# Fitting a minibinder to Bgt_avrF2_17

Let's begin with the surface the binder covered: a stretch of beta strands and adjoining loops on Bgt_avrF2_17, from the powdery mildew fungus Blumeria graminis. It offered hydrophobic side chains, exposed backbone and several charges. All the structures here were computed, so take every effect on binding as a prediction, never a measurement.

The target sequence: MKSFTLASITAMVSMYTQAFALEYYSCNGKHINYFILVDYVALMYNKLCERNGASYSAAPGPNTAQISFSYKFDYPLDAGSDFKAIVRVEFDNSKNILEVVAATGAETYICYPVD

The starting design, a 94-residue helical minibinder: QSEEENRLVGELEANLRKKLQEYAAKGPITLDELREILREVLRDMPLTPGLKEEVVDATVEAADEEPMSIEQIVHYVGAEARLARLDYLAEQAQ

Predicted structure:
Amino acid sequence: MKSFTLASITAMVSMYTQAFALEYYSCNGKHINYFILVDYVALMYNKLCERNGASYSAAPGPNTAQISFSYKFDYPLDAGSDFKAIVRVEFDNSKNILEVVAATGAETYICYPVD
Amino acid sequence: QSEEENRLVGELEANLRKKLQEYAAKGPITLDELREILREVLRDMPLTPGLKEEVVDATVEAADEEPMSIEQIVHYVGAEARLARLDYLAEQAQ
């Protein structure tokens, strides 16, 4: 076993969580945390399955390539602003993110993943 | 964002702000009043009736979840209207 102290383990966990925090979608230079999007897609996918749990045809399922879903949520795109953007996420039956759009009163942005 | 989108949304926001200010002078605005104000200011917006109702429903739901100032409502509606316009233009292009 490598010589990990408690401080070393904490530092590794901190670097790991910071690496995930650096992954994002860029909306004309403004950032949406990637894991916020992933968590939201998972939440909405689960709600779709719950709504249609007793009924087959409308529930999302794996590899139904022609079906996508769009949901919106508020996101503080501008740090320190009293105004939140509306973020729209489109995803497929495998929970792959297909498109992210952010809208403010001033503009809309198509957002792109950045590693 | 085209000049046309900025003009349409700017007019919507100005009309909405004025209506909200008029109602707020009389007391707190109810969710039912907000819904009717939104339907009125969206009346002439180039959107389908379905898209207009989506903007209304989304805005009322947001205001129900947490209190919003007049400027927050105006900004939210502007954002929702811009998303609705994207869908409207895509539908017209079909």

The binder's fourth helix made most of the contacts. It lay across the target's strand residues I86, V101 and A103, between the charges of K72 and R88 and the loops carrying F83 and G105. Each candidate made one substitution in the best design so far, which I'll call the incumbent, and was compared with it.

## 1. L83Q

For the L83Q variant, the predicted strength of binding shrank sharply. The binder's L83, on helix 4, had rested against the target's I86, V101 and A103. With glutamine, the model could not place the binder reliably. Presumably a polar amide was a poor partner for those hydrocarbon side chains, which offered it no hydrogen bonds. The starting design remained the incumbent.

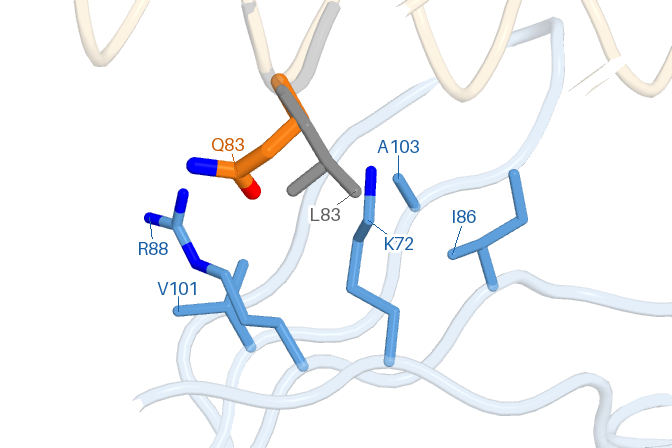
L83Q laid onto the earlier pose, with the old side chain gray, the new one orange, and target residues including I86, V101 and A103 blue. Dashes in these pictures mark polar contacts in a single prediction; a bond that most other predictions lack is treated as absent in the text.

## 2. Y76H

In the model, Y76H rendered the binder stickier toward the target. Tyrosine and histidine at this helix 4 position both leaned on the target's I86. Far away, the binder's Q1 lost its contact with E107 and its hydrogen bonds to T108. Those changes don't explain a gain, though the smaller ring may have fitted more comfortably. The Y76H design became the incumbent.

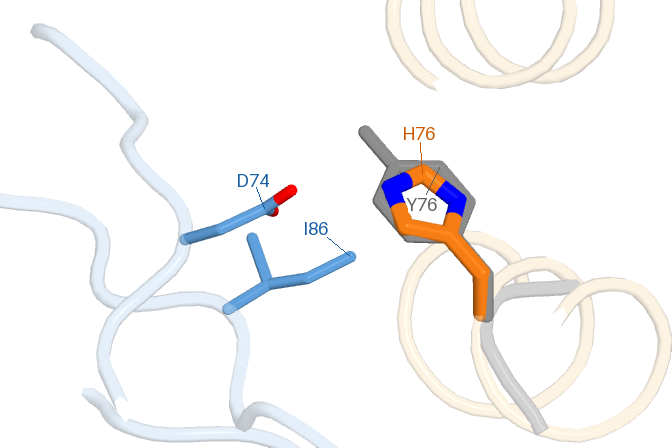
Y76H beside the target's D74 and I86.

## 3. N6L

Basically, N6L pushed predicted binding downward. Here we're on the binder's helix 1, where asparagine only grazed the target's A106, and leucine did no more. The binder's Q1 regained contact with the target's E107 and a hydrogen bond to T108, while packing against G105 passed from the binder's R82 to its H75. That reshuffling gave no clear reason for the decline. Asparagine stayed.

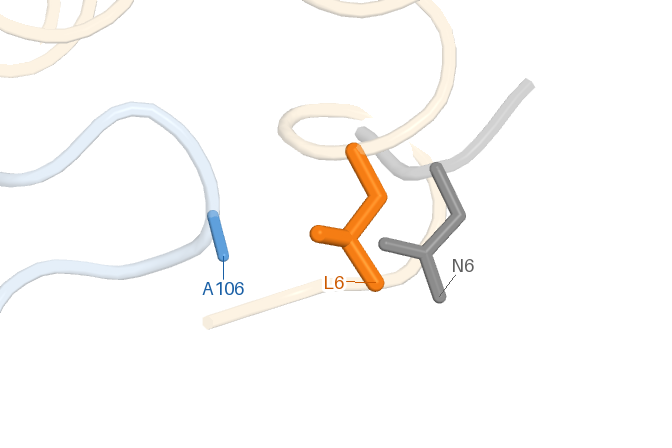
N6L near the target's A106.

## 4. E53Q

When the binder carried E53Q, its expected affinity for the target held roughly steady. Neither glutamate nor glutamine at this helix 3 position made lasting contact with the target, so removing the charge apparently mattered little. The incumbent kept its glutamate.

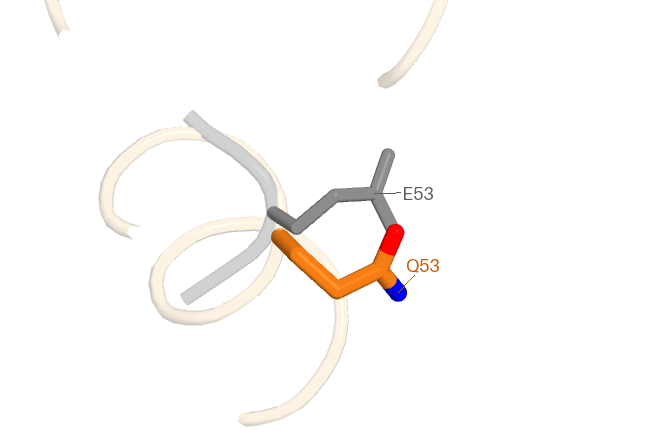
E53Q, with no target residue close enough to be drawn.

## 5. R82Y

For the R82Y variant, the computed strength of binding shrank a great deal. The binder's R82, on helix 4, had lain along the target from G105 to T108, hydrogen-bonding to the backbone of G105 and A106. Tyrosine left the pose uncertain. A stiff ring with one hydroxyl probably could not reproduce the reach and bonding of arginine, which was retained.

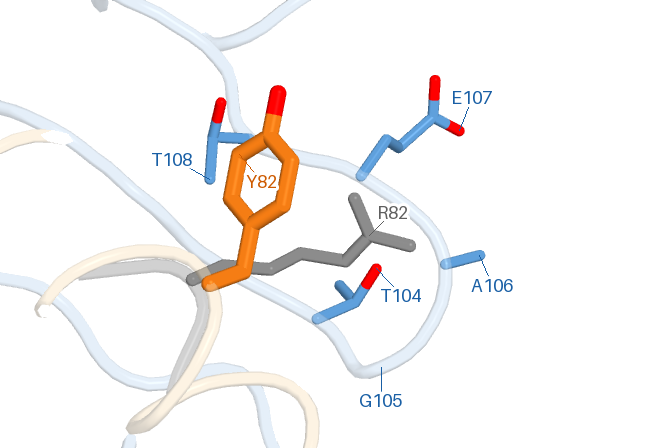
R82Y laid onto the earlier pose, beside target residues T104 to T108.

## 6. E80M

E80M rendered the modelled binder far less sticky toward the target. The binder's E80 had done two jobs from helix 4, forming a salt bridge with the target's K72 and lying against I86. With methionine, no dependable pose emerged. It could in principle cover an isoleucine, but it has no charge to pair with a lysine, and that was the likely problem. Glutamate stayed.

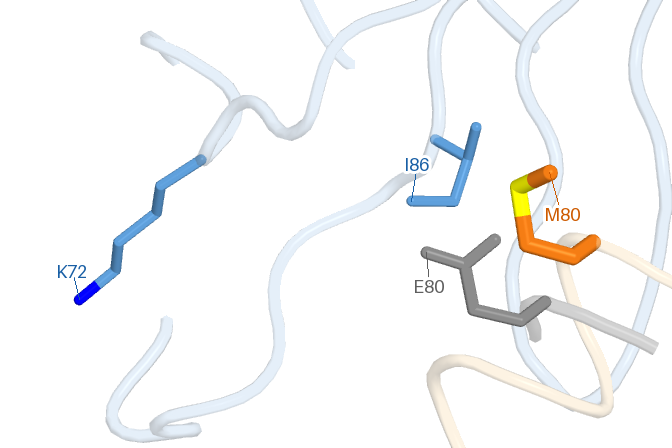
E80M with the target's K72 and I86.

## 7. A62L

A62L pushed predicted binding steeply downward. The binder's A62, on helix 3, had only brushed the target's D74, yet leucine left the model unsure where the binder belonged. So faint a contact explains little. The larger side chain may have crowded the aspartate or disturbed the binder's own helices. The substitution was dropped.

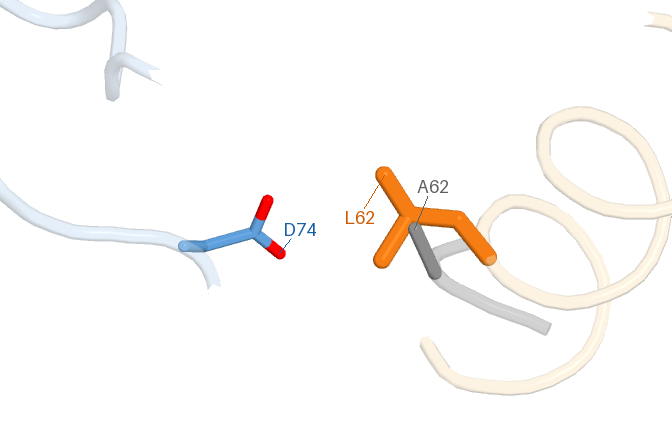
A62L near the target's D74.

## 8. R82K

With R82K in the binder, its predicted affinity fell a long way. Lysine kept the positive charge, but no trustworthy pose replaced the one in which arginine bonded to the backbone of the target's G105 and A106. Put this beside the tyrosine result, and the inference is that the site favored arginine's flat guanidinium group, with its multiple hydrogen-bond donors. Charge alone seemed insufficient, and R82 remained.

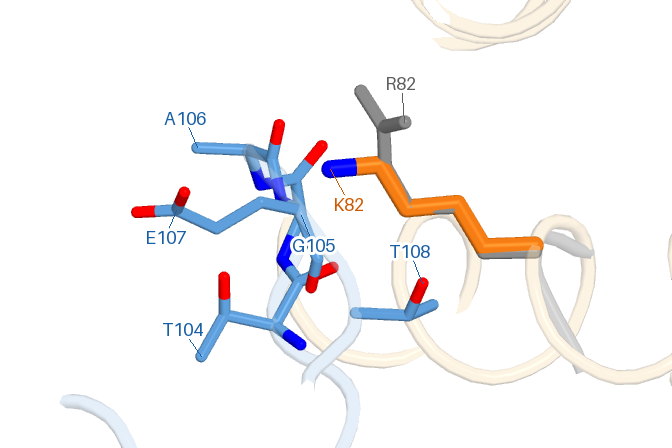
R82K laid onto the earlier pose, alongside target residues T104 to T108.

## 9. L83R

For the L83R variant, the modelled strength of binding shrank drastically. Leucine's fit against the target's I86, V101 and A103 gave way to an unresolved pose. Arginine would have brought a charge onto that greasy patch, close to the target's positive K72 and R88. Together with glutamine, it suggested that this position needed a nonpolar side chain. Leucine was kept.

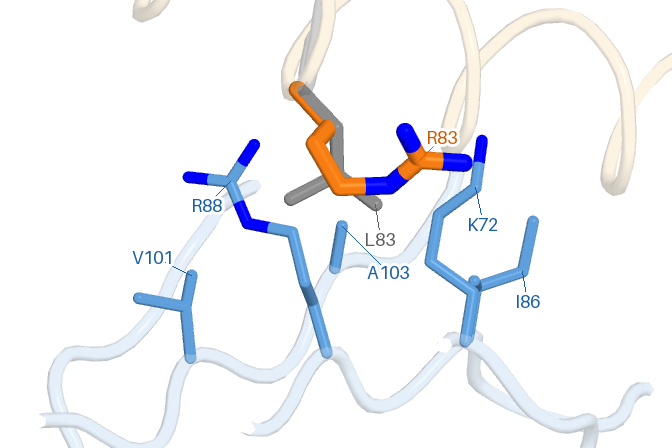
L83R laid onto the earlier pose, among the target's K72, I86, R88, V101 and A103.

## 10. H75M

In the prediction, H75M made the binder much less sticky toward the target. From helix 4, the binder's H75 had touched the target's F83 and T104 and hydrogen-bonded to the backbone of G105. The methionine version found no convincing placement. Its side chain cannot donate a hydrogen bond, so it probably left that loop backbone without a partner. The incumbent stood.

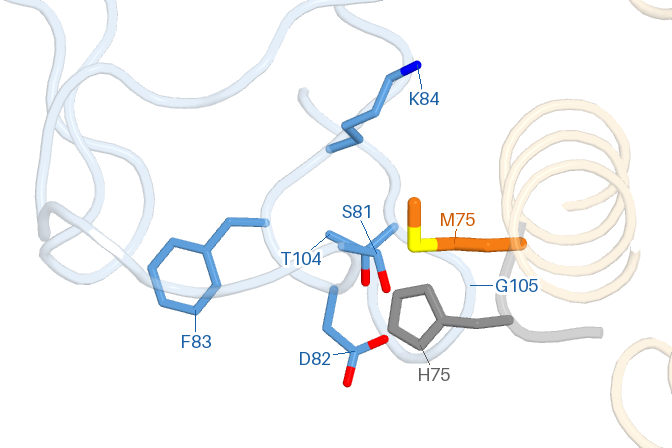
H75M among target residues including F83, K84, T104 and G105.

## 11. H76W

Basically, H76W drove computed binding far downward. Tryptophan kept histidine's contact with the target's I86 and also reached D74, but look at its neighbors on helix 4. The binder's Q72 lost its hold on the target's F83 and the D82 backbone, and its H75 lost the hydrogen bond to G105. The bulky ring may have levered that end of the helix away. Histidine, the smallest of the rings tried here, was retained.

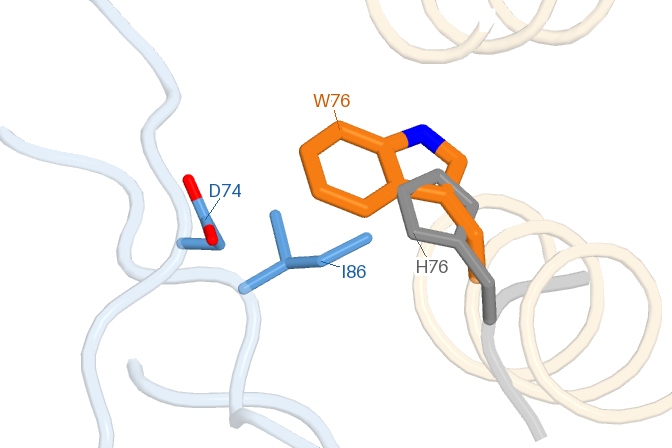
H76W beside the target's D74 and I86.

## 12. A79L

When the binder carried A79L, its expected affinity fell sharply. The binder's A79 sat in the middle of the helix 4 contact face, against the target's I86, A103 and T104. With leucine, the model settled on no firm pose. My reading is that a methyl group already filled the space, and a larger side chain kept the helix from seating. Alanine stayed.

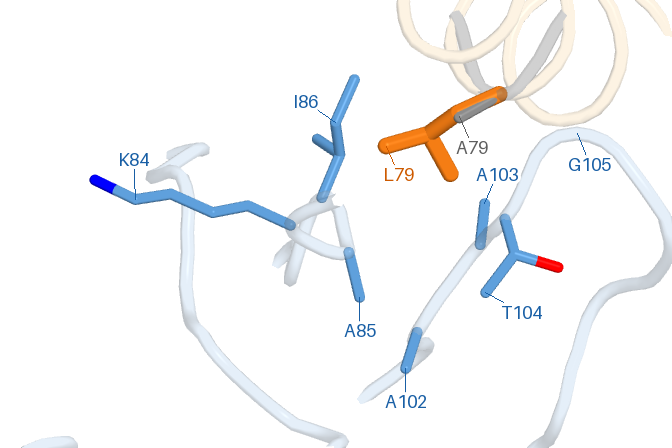
A79L laid onto the earlier pose, with target residues including I86, A103 and T104.

## 13. N6F

For the N6F variant, the predicted strength of binding shrank severely. Asparagine had scarcely reached the target's A106, and with phenylalanine the binder's placement became doubtful. Both hydrophobic replacements thus did worse, the larger one more so. This edge position may have preferred something small and polar, although the contacts don't establish why. The incumbent was unchanged.

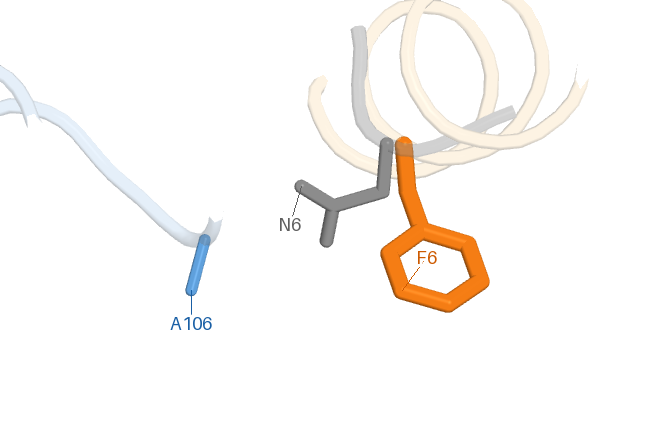
N6F laid onto the earlier pose, near the target's A106.

## 14. Q72F

Q72F rendered the binder far less sticky in the model. The binder's Q72, early in helix 4, had lain against the target's F83 while hydrogen-bonding to the backbone of D82. You might expect two phenylalanines to pair well, but no reliable pose resulted. Losing the amide's hydrogen bond, or adding a rigid ring, plausibly outweighed any aromatic contact. Glutamine was kept.

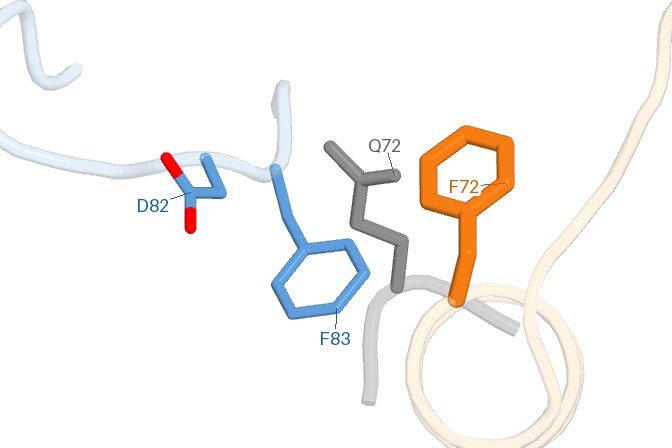
Q72F with the target's D82 and F83.

## 15. H75N

H75N pushed predicted binding upward. Like histidine, asparagine touched the target's F83 and hydrogen-bonded to the G105 backbone. It gave up contact with T104 but added a hydrogen bond to the backbone of K84, while the binder's R82 lost contact with T108. A compact amide can both donate and accept hydrogen bonds, which apparently let it bridge the two target loops as methionine could not. The design carrying Y76H/H75N became the incumbent.

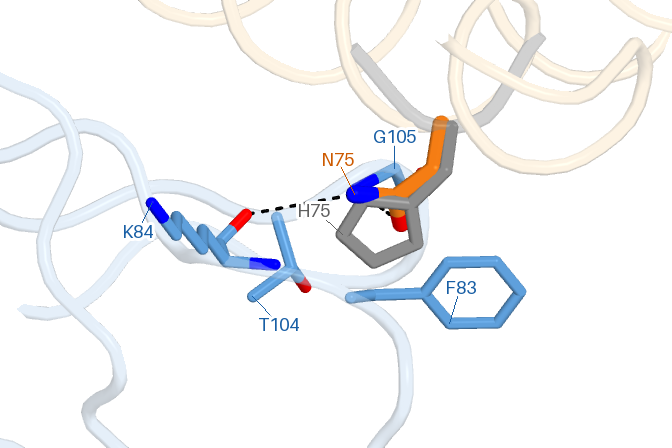
H75N among the target's F83, K84, T104 and G105.

## 16. E80W

With E80W in the binder, its computed affinity fell steeply. Tryptophan touched the target's I86 and S68, but the salt bridge to the target's K72 was gone. The pose shifted, and the binder's Q72 lost its hydrogen bond to the D82 backbone. As with methionine, hydrophobic surface seemed no substitute for a negative charge. The incumbent kept E80.

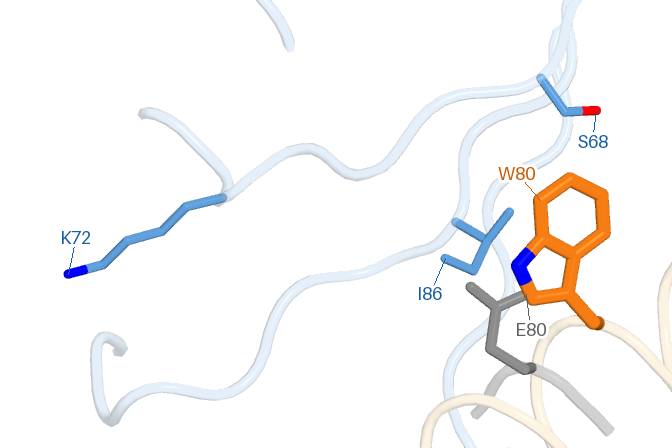
E80W with the target's S68, K72 and I86.

## What the predictions favored

The best design overall carried Y76H/H75N. It was predicted to bind far better than the starting design, with a confidently modelled interface.

Its sequence: QSEEENRLVGELEANLRKKLQEYAAKGPITLDELREILREVLRDMPLTPGLKEEVVDATVEAADEEPMSIEQIVNHVGAEARLARLDYLAEQAQ

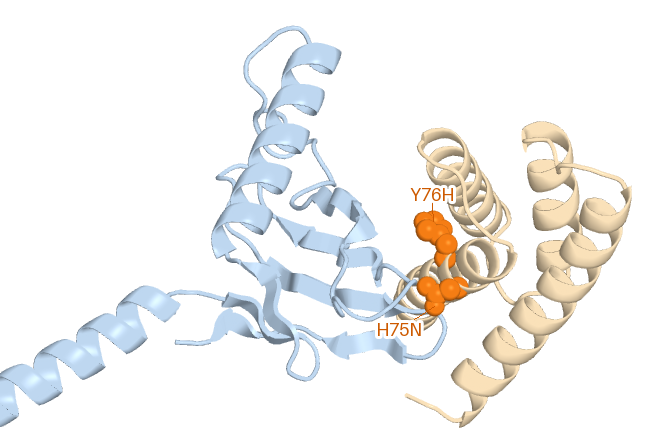
The final complex, with the target pale blue, the binder pale orange and the side chains that differ from the start as orange spheres.

So what did this target want? The predictions favored a helix seated closely over the target's I86 and A103. On the binder, that meant a tiny alanine at 79, a nonpolar leucine at 83 and a modest ring, histidine, at 76. The target's loops called for polar side chains that could bond to backbone: the binder's Q72 to D82, its N75 to K84 and G105, and its R82 to G105 and A106.

Acidic side chains answered the target's positive charges, above all the binder's E80 opposite K72. The final model also paired the binder's D87 with R88 and its E66 with K84, and set its E71 against F83, though no candidate tested those positions.

The predictions argued against polar or charged groups at binder position 83, extra bulk at 76 or 79, and large hydrophobic residues at the fringe positions 6 and 62. They also disfavored trading the hydrogen bonds or charge at 72, 75, 80 and 82 for greasy surface, and at 82 even lysine fell far short of arginine.